The target is a Restriction endonuclease type IV Mrr domain-containing protein from Campylobacter.

Target sequence: MELFIKACGLENFGLNLQTAKVYKEYKNIDIYITDGTKHIILENKINAGDQEAQIKRYIENIQEENNGEADICVLFLSKQGREPSDYSLSELKIEGYKILDISSNEIAKFRAISYKK

Starting minibinder: LQKFTFTKKSGKTRTFIAPPAAVILQILAEIDYYSKNGDDEKLDEAVELFNLALKEFDEKGLFGPDPEARLRALQ

Predicted complex (target, then binder):
Amino acid sequence: MELFIKACGLENFGLNLQTAKVYKEYKNIDIYITDGTKHIILENKINAGDQEAQIKRYIENIQEENNGEADICVLFLSKQGREPSDYSLSELKIEGYKILDISSNEIAKFRAISYKK
Amino acid sequence: LQKFTFTKKSGKTRTFIAPPAAVILQILAEIDYYSKNGDDEKLDEAVELFNLALKEFDEKGLFGPDPEARLRALQ
């Protein structure tokens, strides 16, 4: 039964799977998973397009709730494994497995997940 | 620990003995793995499991409170 959460880049993220809670549509996030310290934003774009500044808003809201101390990972599930558009990222940018602010500071981890055949 | 059994369209079953967060993240890891390894049949099964798990967690009320109820409680 044990699978390693090594896919999606989560193997060293440190989420406590035993205490983590799962929320649906928390502040419009499709799926939000948190143990209080580690925070996963899961966006499921199977049947949806991007929304204006969506990823930026989600990260900012979680950080505000946590006094800027949140460790955030964004998982972006789409058919082609695409990244969020600039429309959703606003001034943020993705480099490798990181989301950076305008000053190039890492503000979250990032993984694109593809369900294409 | 809670036990979840999902029956796919093929009639095959999959059982997890894990909290909901672990179930969701496990299935996502399988989707990512099978997509990257080009195993289309297992990828299709993992995507089906993902949708089944989300549906069951919604129906059983295993997600946290809805956004409006949470906002009211914080006020």
């Amino acid at each position: 039964m044990e699978l390693f959460i090594k896919a999606c880049g989560l193997e060293n993220f440190g989420l406590n799977l035993q205490t983590a809670k799962v929320y649906k549509e928390y502040k419009n996030i499709d799926i939000y998973i948190t143990d209080g310290t580690k925070h996963i934003i899961l966006e499921n774009k199977i049947n949806a397009g991007d929304q204006e500044a969506q990823i930026k808003r989600y990260i900012e809201n979680i950080q505000e709730e946590n006094n800027g101390e949140a460790d955030i990972c964004v998982l972006f599930l789409s058919k082609q494994g695409r990244e969020p558009s600039d429309y959703s990222l606003s001034e943020l940018k993705i480099e490798g497995y990181k989301i950076l602010d305008i000053s190039s500071n890492e503000i979250a981890k990032f993984r694109a997940i593809s369900y294409k055949k | 620990l809670q036990k979840f059994t999902f029956t796919k369209k093929s009639g095959k079953t999959r059982t997890f003995i894990a909290p909901p967060a672990a179930v969701i993240l496990q299935i996502l890891a399988e989707i990512d793995y099978y997509s990257k390894n080009g195993d289309d049949e297992k990828l299709d099964e993992a995507v089906e499991l993902f949708n089944l798990a989300l549906k069951e967690f919604d129906e059983k009320g295993l997600f946290g409170p809805d956004p409006e109820a949470r906002l009211r409680a914080l006020q």

Every structure here is a prediction, and every binding outcome is computed from those modelled interfaces rather than measured.

What happens when the binder takes D32E/D58Y/F63W?

Prediction: Binding is far weaker. In the first helix, E32 trades contact with target A7 and C8 for a salt bridge to target R111. In the second, Y58 loses the salt bridge to target K24, while loop residue W63 keeps phenylalanine's partners. The lost charge pair is a plausible cause, though it is not tested alone.

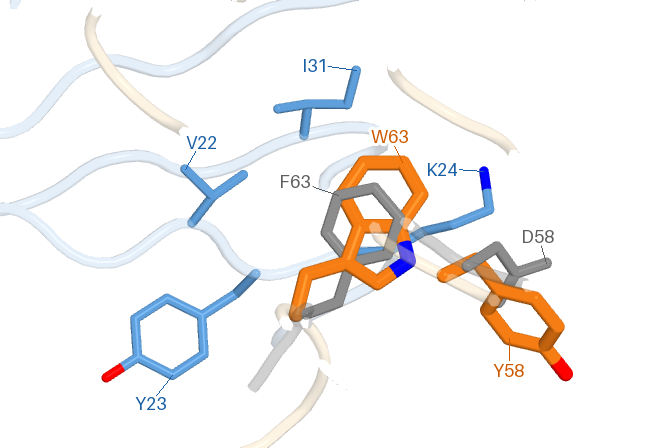
F63W and D58Y near target V22, Y23, K24 and I31, with old side chains gray, new ones orange and target residues blue. In every panel, a dashed line is a polar contact in that particular model; only those that persist from model to model count as bonds in the text.

Does the binder's first helix notice A29G?

Prediction: The mutation is tolerated, with no real change. Alanine only grazes target F4, A7 and C8, as does glycine, so the methyl group seems to contribute little. The starting design remains the current lead.

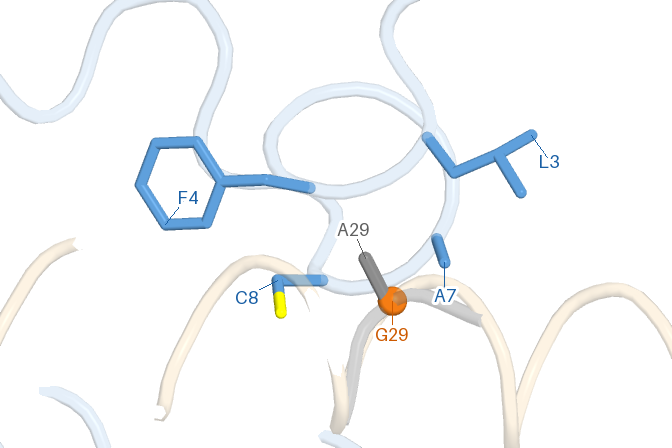
A29G beside target L3, F4, A7 and C8.

How does S35L/D40Y/F50L fare?

Prediction: This candidate scores below the current lead. Binder L35 touches target S114 but cannot make serine's hydrogen bond to its backbone, and Y40 still meets target K117. The smaller L50 withdraws from target L42 and L77, so both polar and hydrophobic losses may matter.

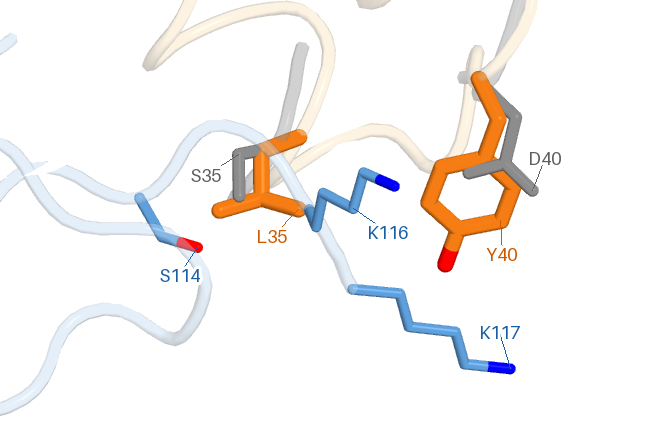
S35L and D40Y with target S114, K116 and K117.

What about I17T, in the binder's second strand?

Prediction: Binding is about the same. Isoleucine merely brushes target M1 and threonine has no lasting partner, suggesting a peripheral position.

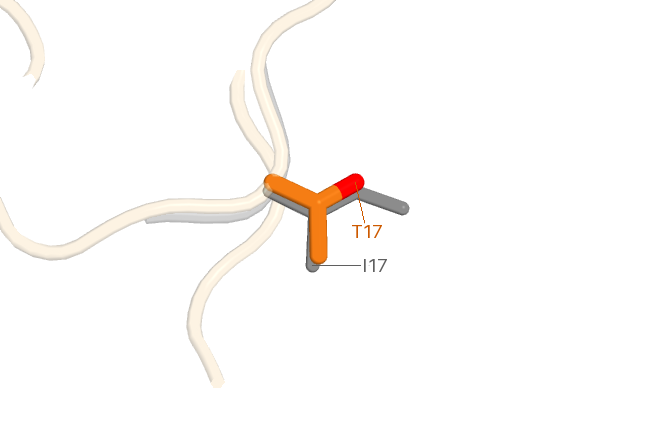
I17T, with no target residue close enough to draw.

Where does A22S/L28Y/D44Q land?

Prediction: It binds more weakly. Binder S22 stays against target L17, and position 44 remains unengaged. Y28 reaches beyond target L42 to L75, L77 and I113, while binder F50 loses target L77. The larger ring may crowd this hydrophobic patch.

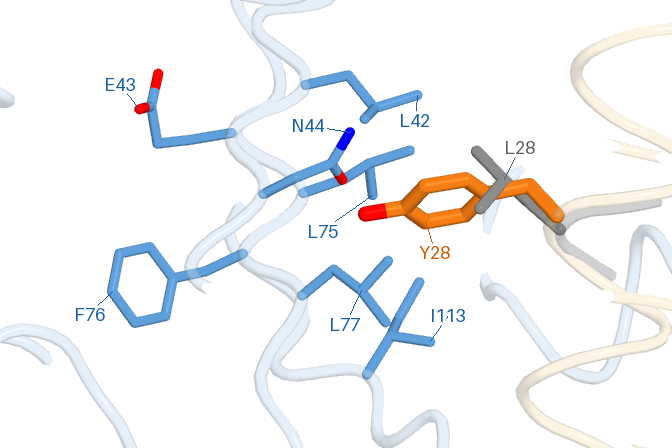
L28Y among target L42, E43, N44, L75, F76, L77 and I113.

What does I24Y do in the first helix?

Prediction: The mutation is damaging. Isoleucine rests against target V22, whereas tyrosine shifts to target I31 and L42. A compact aliphatic side chain seems to fit these strands better.

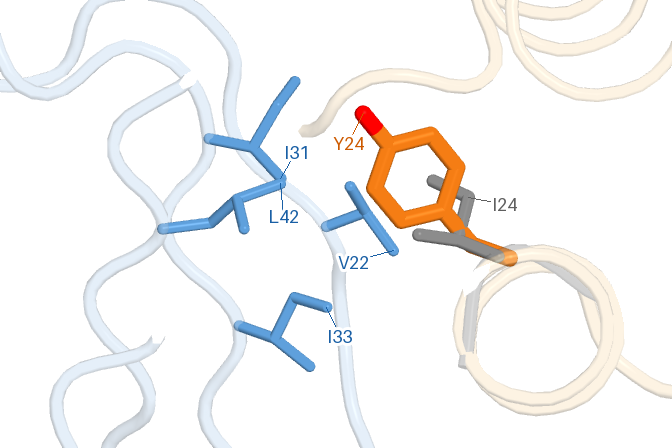
I24Y with target V22, I31, I33 and L42.

And Q26H, in the same helix?

Prediction: The candidate scores level with the current lead. Histidine settles against target L3, which glutamine only skims, but the closer contact brings no clear benefit.

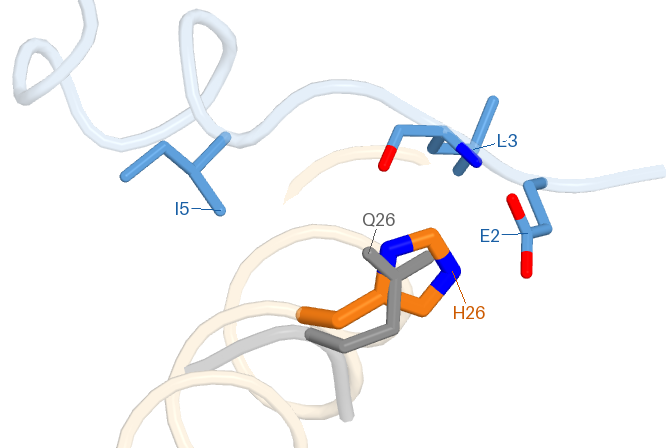
Q26H near target E2, L3 and I5.

How does the binder respond to L28V/S35A/F63M?

Prediction: The set is tolerated, without a gain. Binder V28 holds target L42, A35 touches target S114 without the hydrogen bond, and M63 keeps target V22 and K24 while releasing Y23 and I31. Neither serine's bond nor the aromatic ring appears indispensable here.

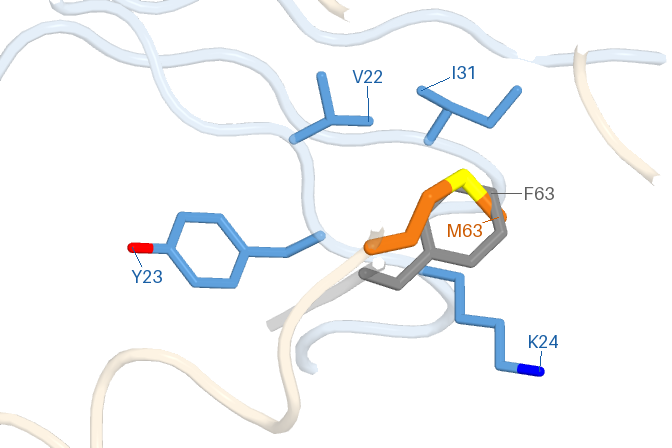
F63M with target V22, Y23, K24 and I31.

What follows from L25N/D58Y/R70Y?

Prediction: Binding is far weaker, and the binder cannot be placed reliably. In the current lead, L25 lies against target I33 and I40, D58 pairs with target K24, and third-helix R70 meets target Y26. A polar amide among isoleucines and a lost charge are both plausible costs.

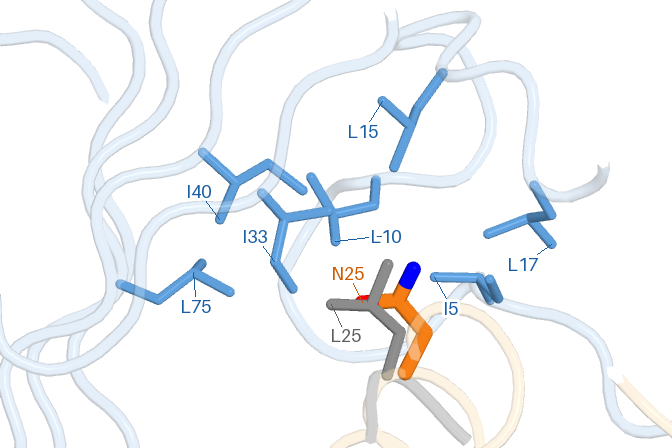
L25N, laid onto the earlier design's pose, among target I5, L10, L15, L17, I33, I40 and L75.

What should we expect of F16W/L28M/F63W?

Prediction: Binding hardly moves. Binder position 16 stays off the interface, M28 adds target L77 to L42, and W63 retains target V22, Y23 and K24. Tolerance of W63 here points toward D32E or D58Y as the trouble in the first candidate.

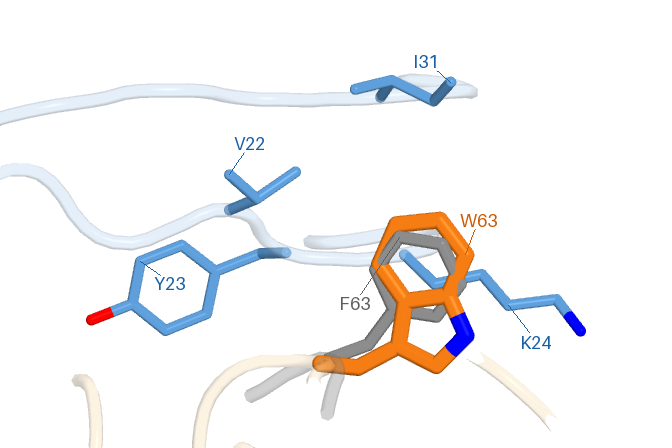
F63W beside target V22, Y23, K24 and I31.

What comes of I24D/Y33E/D58R?

Prediction: It scores far below the current lead, with no dependable binding arrangement. Binder D24 replaces a hydrophobic contact to target V22 with a charge, and R58 puts a positive group where target K24 had an acidic partner. Either could be costly, whereas the original Y33 only brushes target A7.

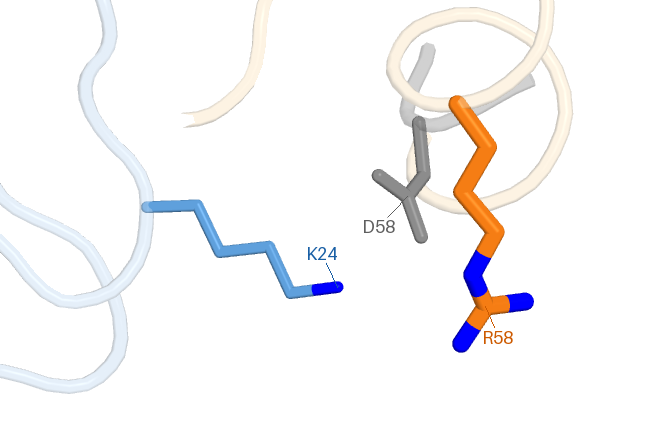
D58R near target K24, laid onto the earlier design's pose.

How does P19T/Q26H/P67E compare?

Prediction: It binds more tightly and becomes the current lead. Binder loop residue T19 keeps contact with target Q18 and adds a hydrogen bond to the backbone of target L17, which proline cannot donate. H26 meets target M1 and F4, and E67, in the third helix, has no steady partner. Since Q26H alone was neutral, the new bond is an attractive explanation, but it is not isolated.

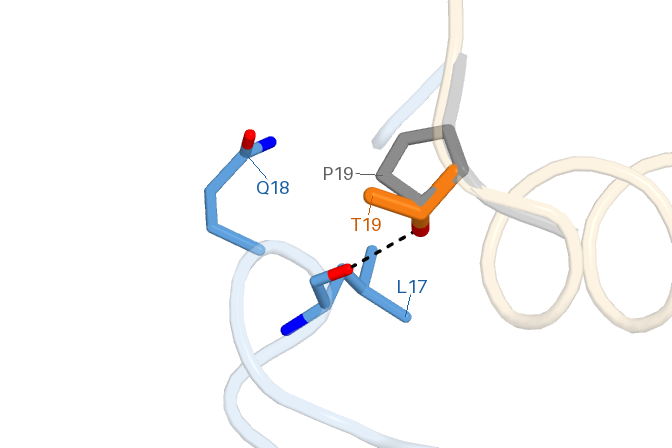
P19T with target L17 and Q18.

Building on that, what does L1N/L28E/D58E do?

Prediction: The combination is damaging. Binder position 1 still only skirts target Q18, and E58 preserves the salt bridge to target K24. E28 brings a carboxylate against hydrophobic target L42, making it the likeliest culprit.

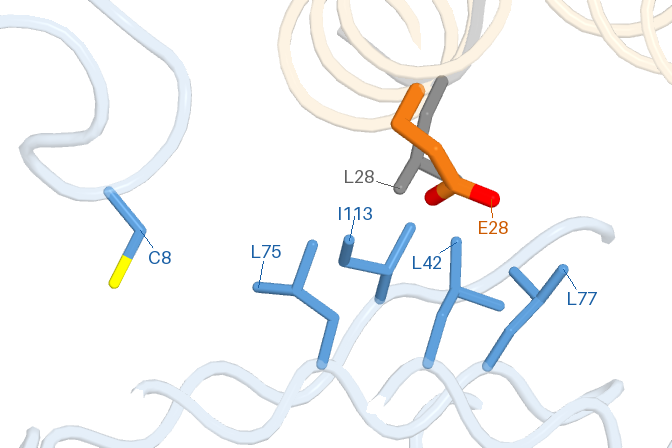
L28E among target C8, L42, L75, L77 and I113.

What is the effect of P20H/H26R/R72K?

Prediction: Binding is weaker. Binder H20 leans more firmly on target V22, but R26 keeps only target F4, and K72 loses arginine's hydrogen bond to the backbone of target D35. The blame cannot be divided among them.

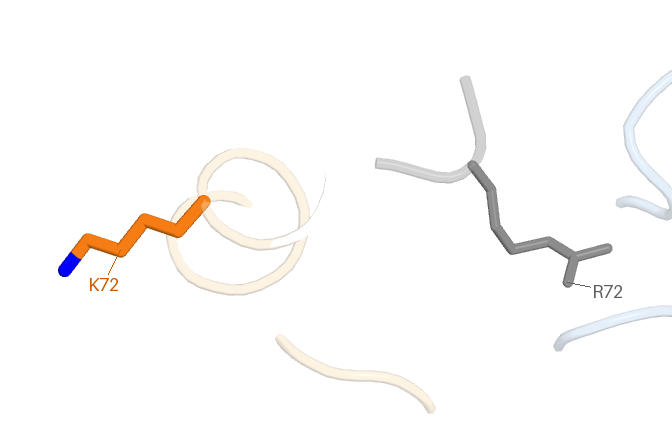
R72K, with the old binder laid onto the new pose and no target residue close enough to draw.

Does P65M, in the loop before the third helix, matter?

Prediction: It scores alongside the current lead. Proline grazes target Y23 and methionine grazes Y23 and Y26, so neither seems to bear much load.

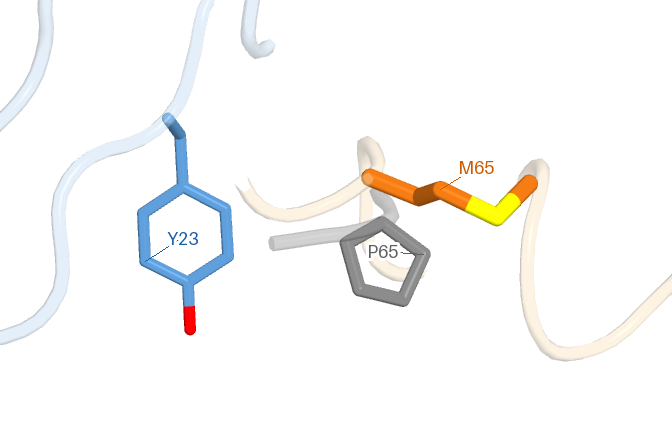
P65M near target Y23.

What happens with A29S?

Prediction: Binding is essentially unchanged. The binder's contact moves from target F4 to A7. As with glycine, another small residue seems to serve equally well.

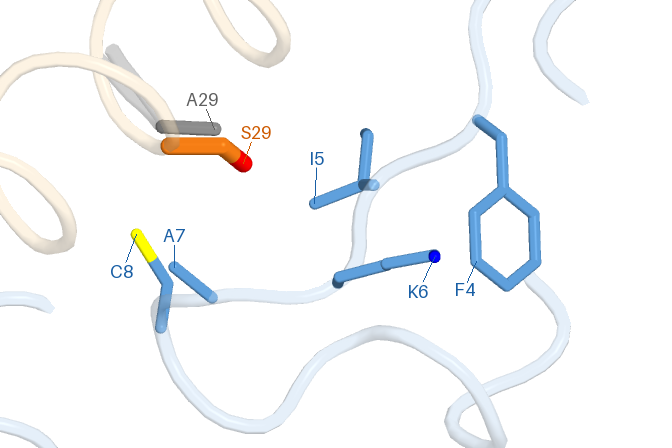
A29S beside target F4, I5, K6, A7 and C8.

How about L28Q on its own?

Prediction: The candidate binds more weakly. Glutamine still reaches target L42, but binder V47 loses target Y115 and binder F50 loses target L77. A polar amide probably suits this greasy patch poorly, consistent with the glutamate result.

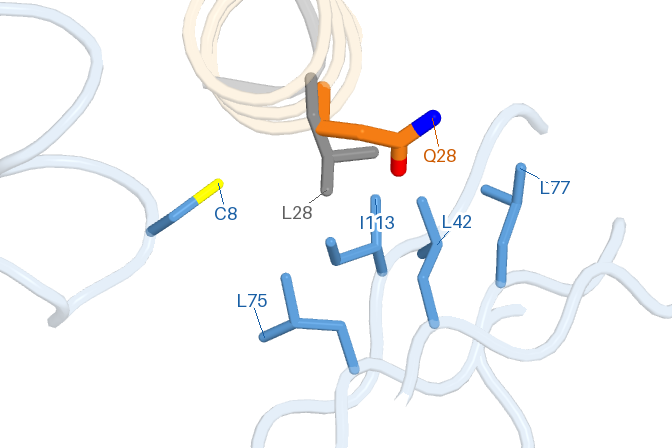
L28Q among target C8, L42, L75, L77 and I113.

What does L43D do in the second helix?

Prediction: The mutation is advantageous and joins the current lead. Leucine lies against target Y115 and K116; aspartate keeps Y115 and hydrogen-bonds to the K116 backbone. Binder D32 also gains a bond to the backbone of target S114. The target's tail appears to reward polar partners for its main chain.

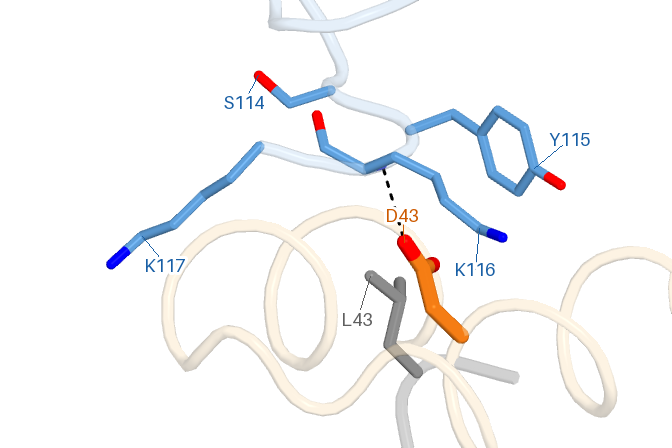
L43D with target S114, Y115, K116 and K117.

And what of I31Y, in the binder's first helix?

Prediction: Binding is far weaker. Isoleucine contacts target Y115; tyrosine adds target L77 and S114 and bonds to the backbone of Y115 and K116. Binder S35, however, loses its hold on those same tail residues. The bulky ring may disrupt a better arrangement despite its own new contacts.

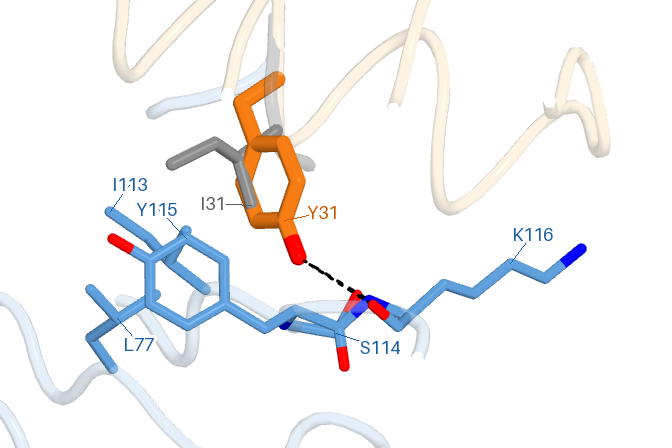
I31Y among target L77, I113, S114, Y115 and K116.

The best design overall carries P19T/Q26H/P67E/L43D and is predicted to bind far more tightly than the starting one.

Final sequence: LQKFTFTKKSGKTRTFIATPAAVILHILAEIDYYSKNGDDEKDDEAVELFNLALKEFDEKGLFGPDEEARLRALQ

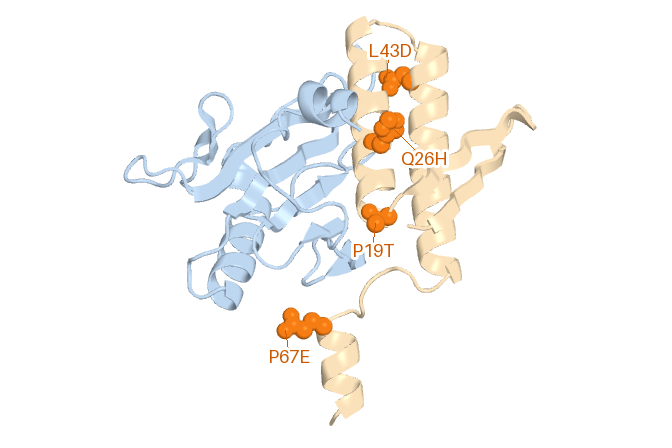
The final complex, with the target pale blue, the binder pale orange and side chains that differ from the start as orange spheres.

What, then, does this target want? The predictions favor a hydrophobic first helix of modest side chains: binder I24 against target V22, L25 against I33 and I40, L28 against L42, and I31 against Y115. Binder V47 and F50 extend that surface, and loop residue F63 covers target V22, Y23, K24 and I31, with methionine or tryptophan tolerated in combination.

Around this core, they favor polar partners. Binder D43, the one improvement isolated, joins D32 and S35 in bonding to the backbone of target S114 and K116. Binder T19 bonds to the backbone of target L17, and an acid at binder position 58 pairs with target K24, though neither is tested alone.

The predictions argue against tyrosine at binder positions 24 and 31 and polar side chains at 28. Less certainly, they disfavor tyrosine at 28, polar residues at 24 or 25, and losing the acid at 58. Extra contacts alone are a poor guide to predicted binding.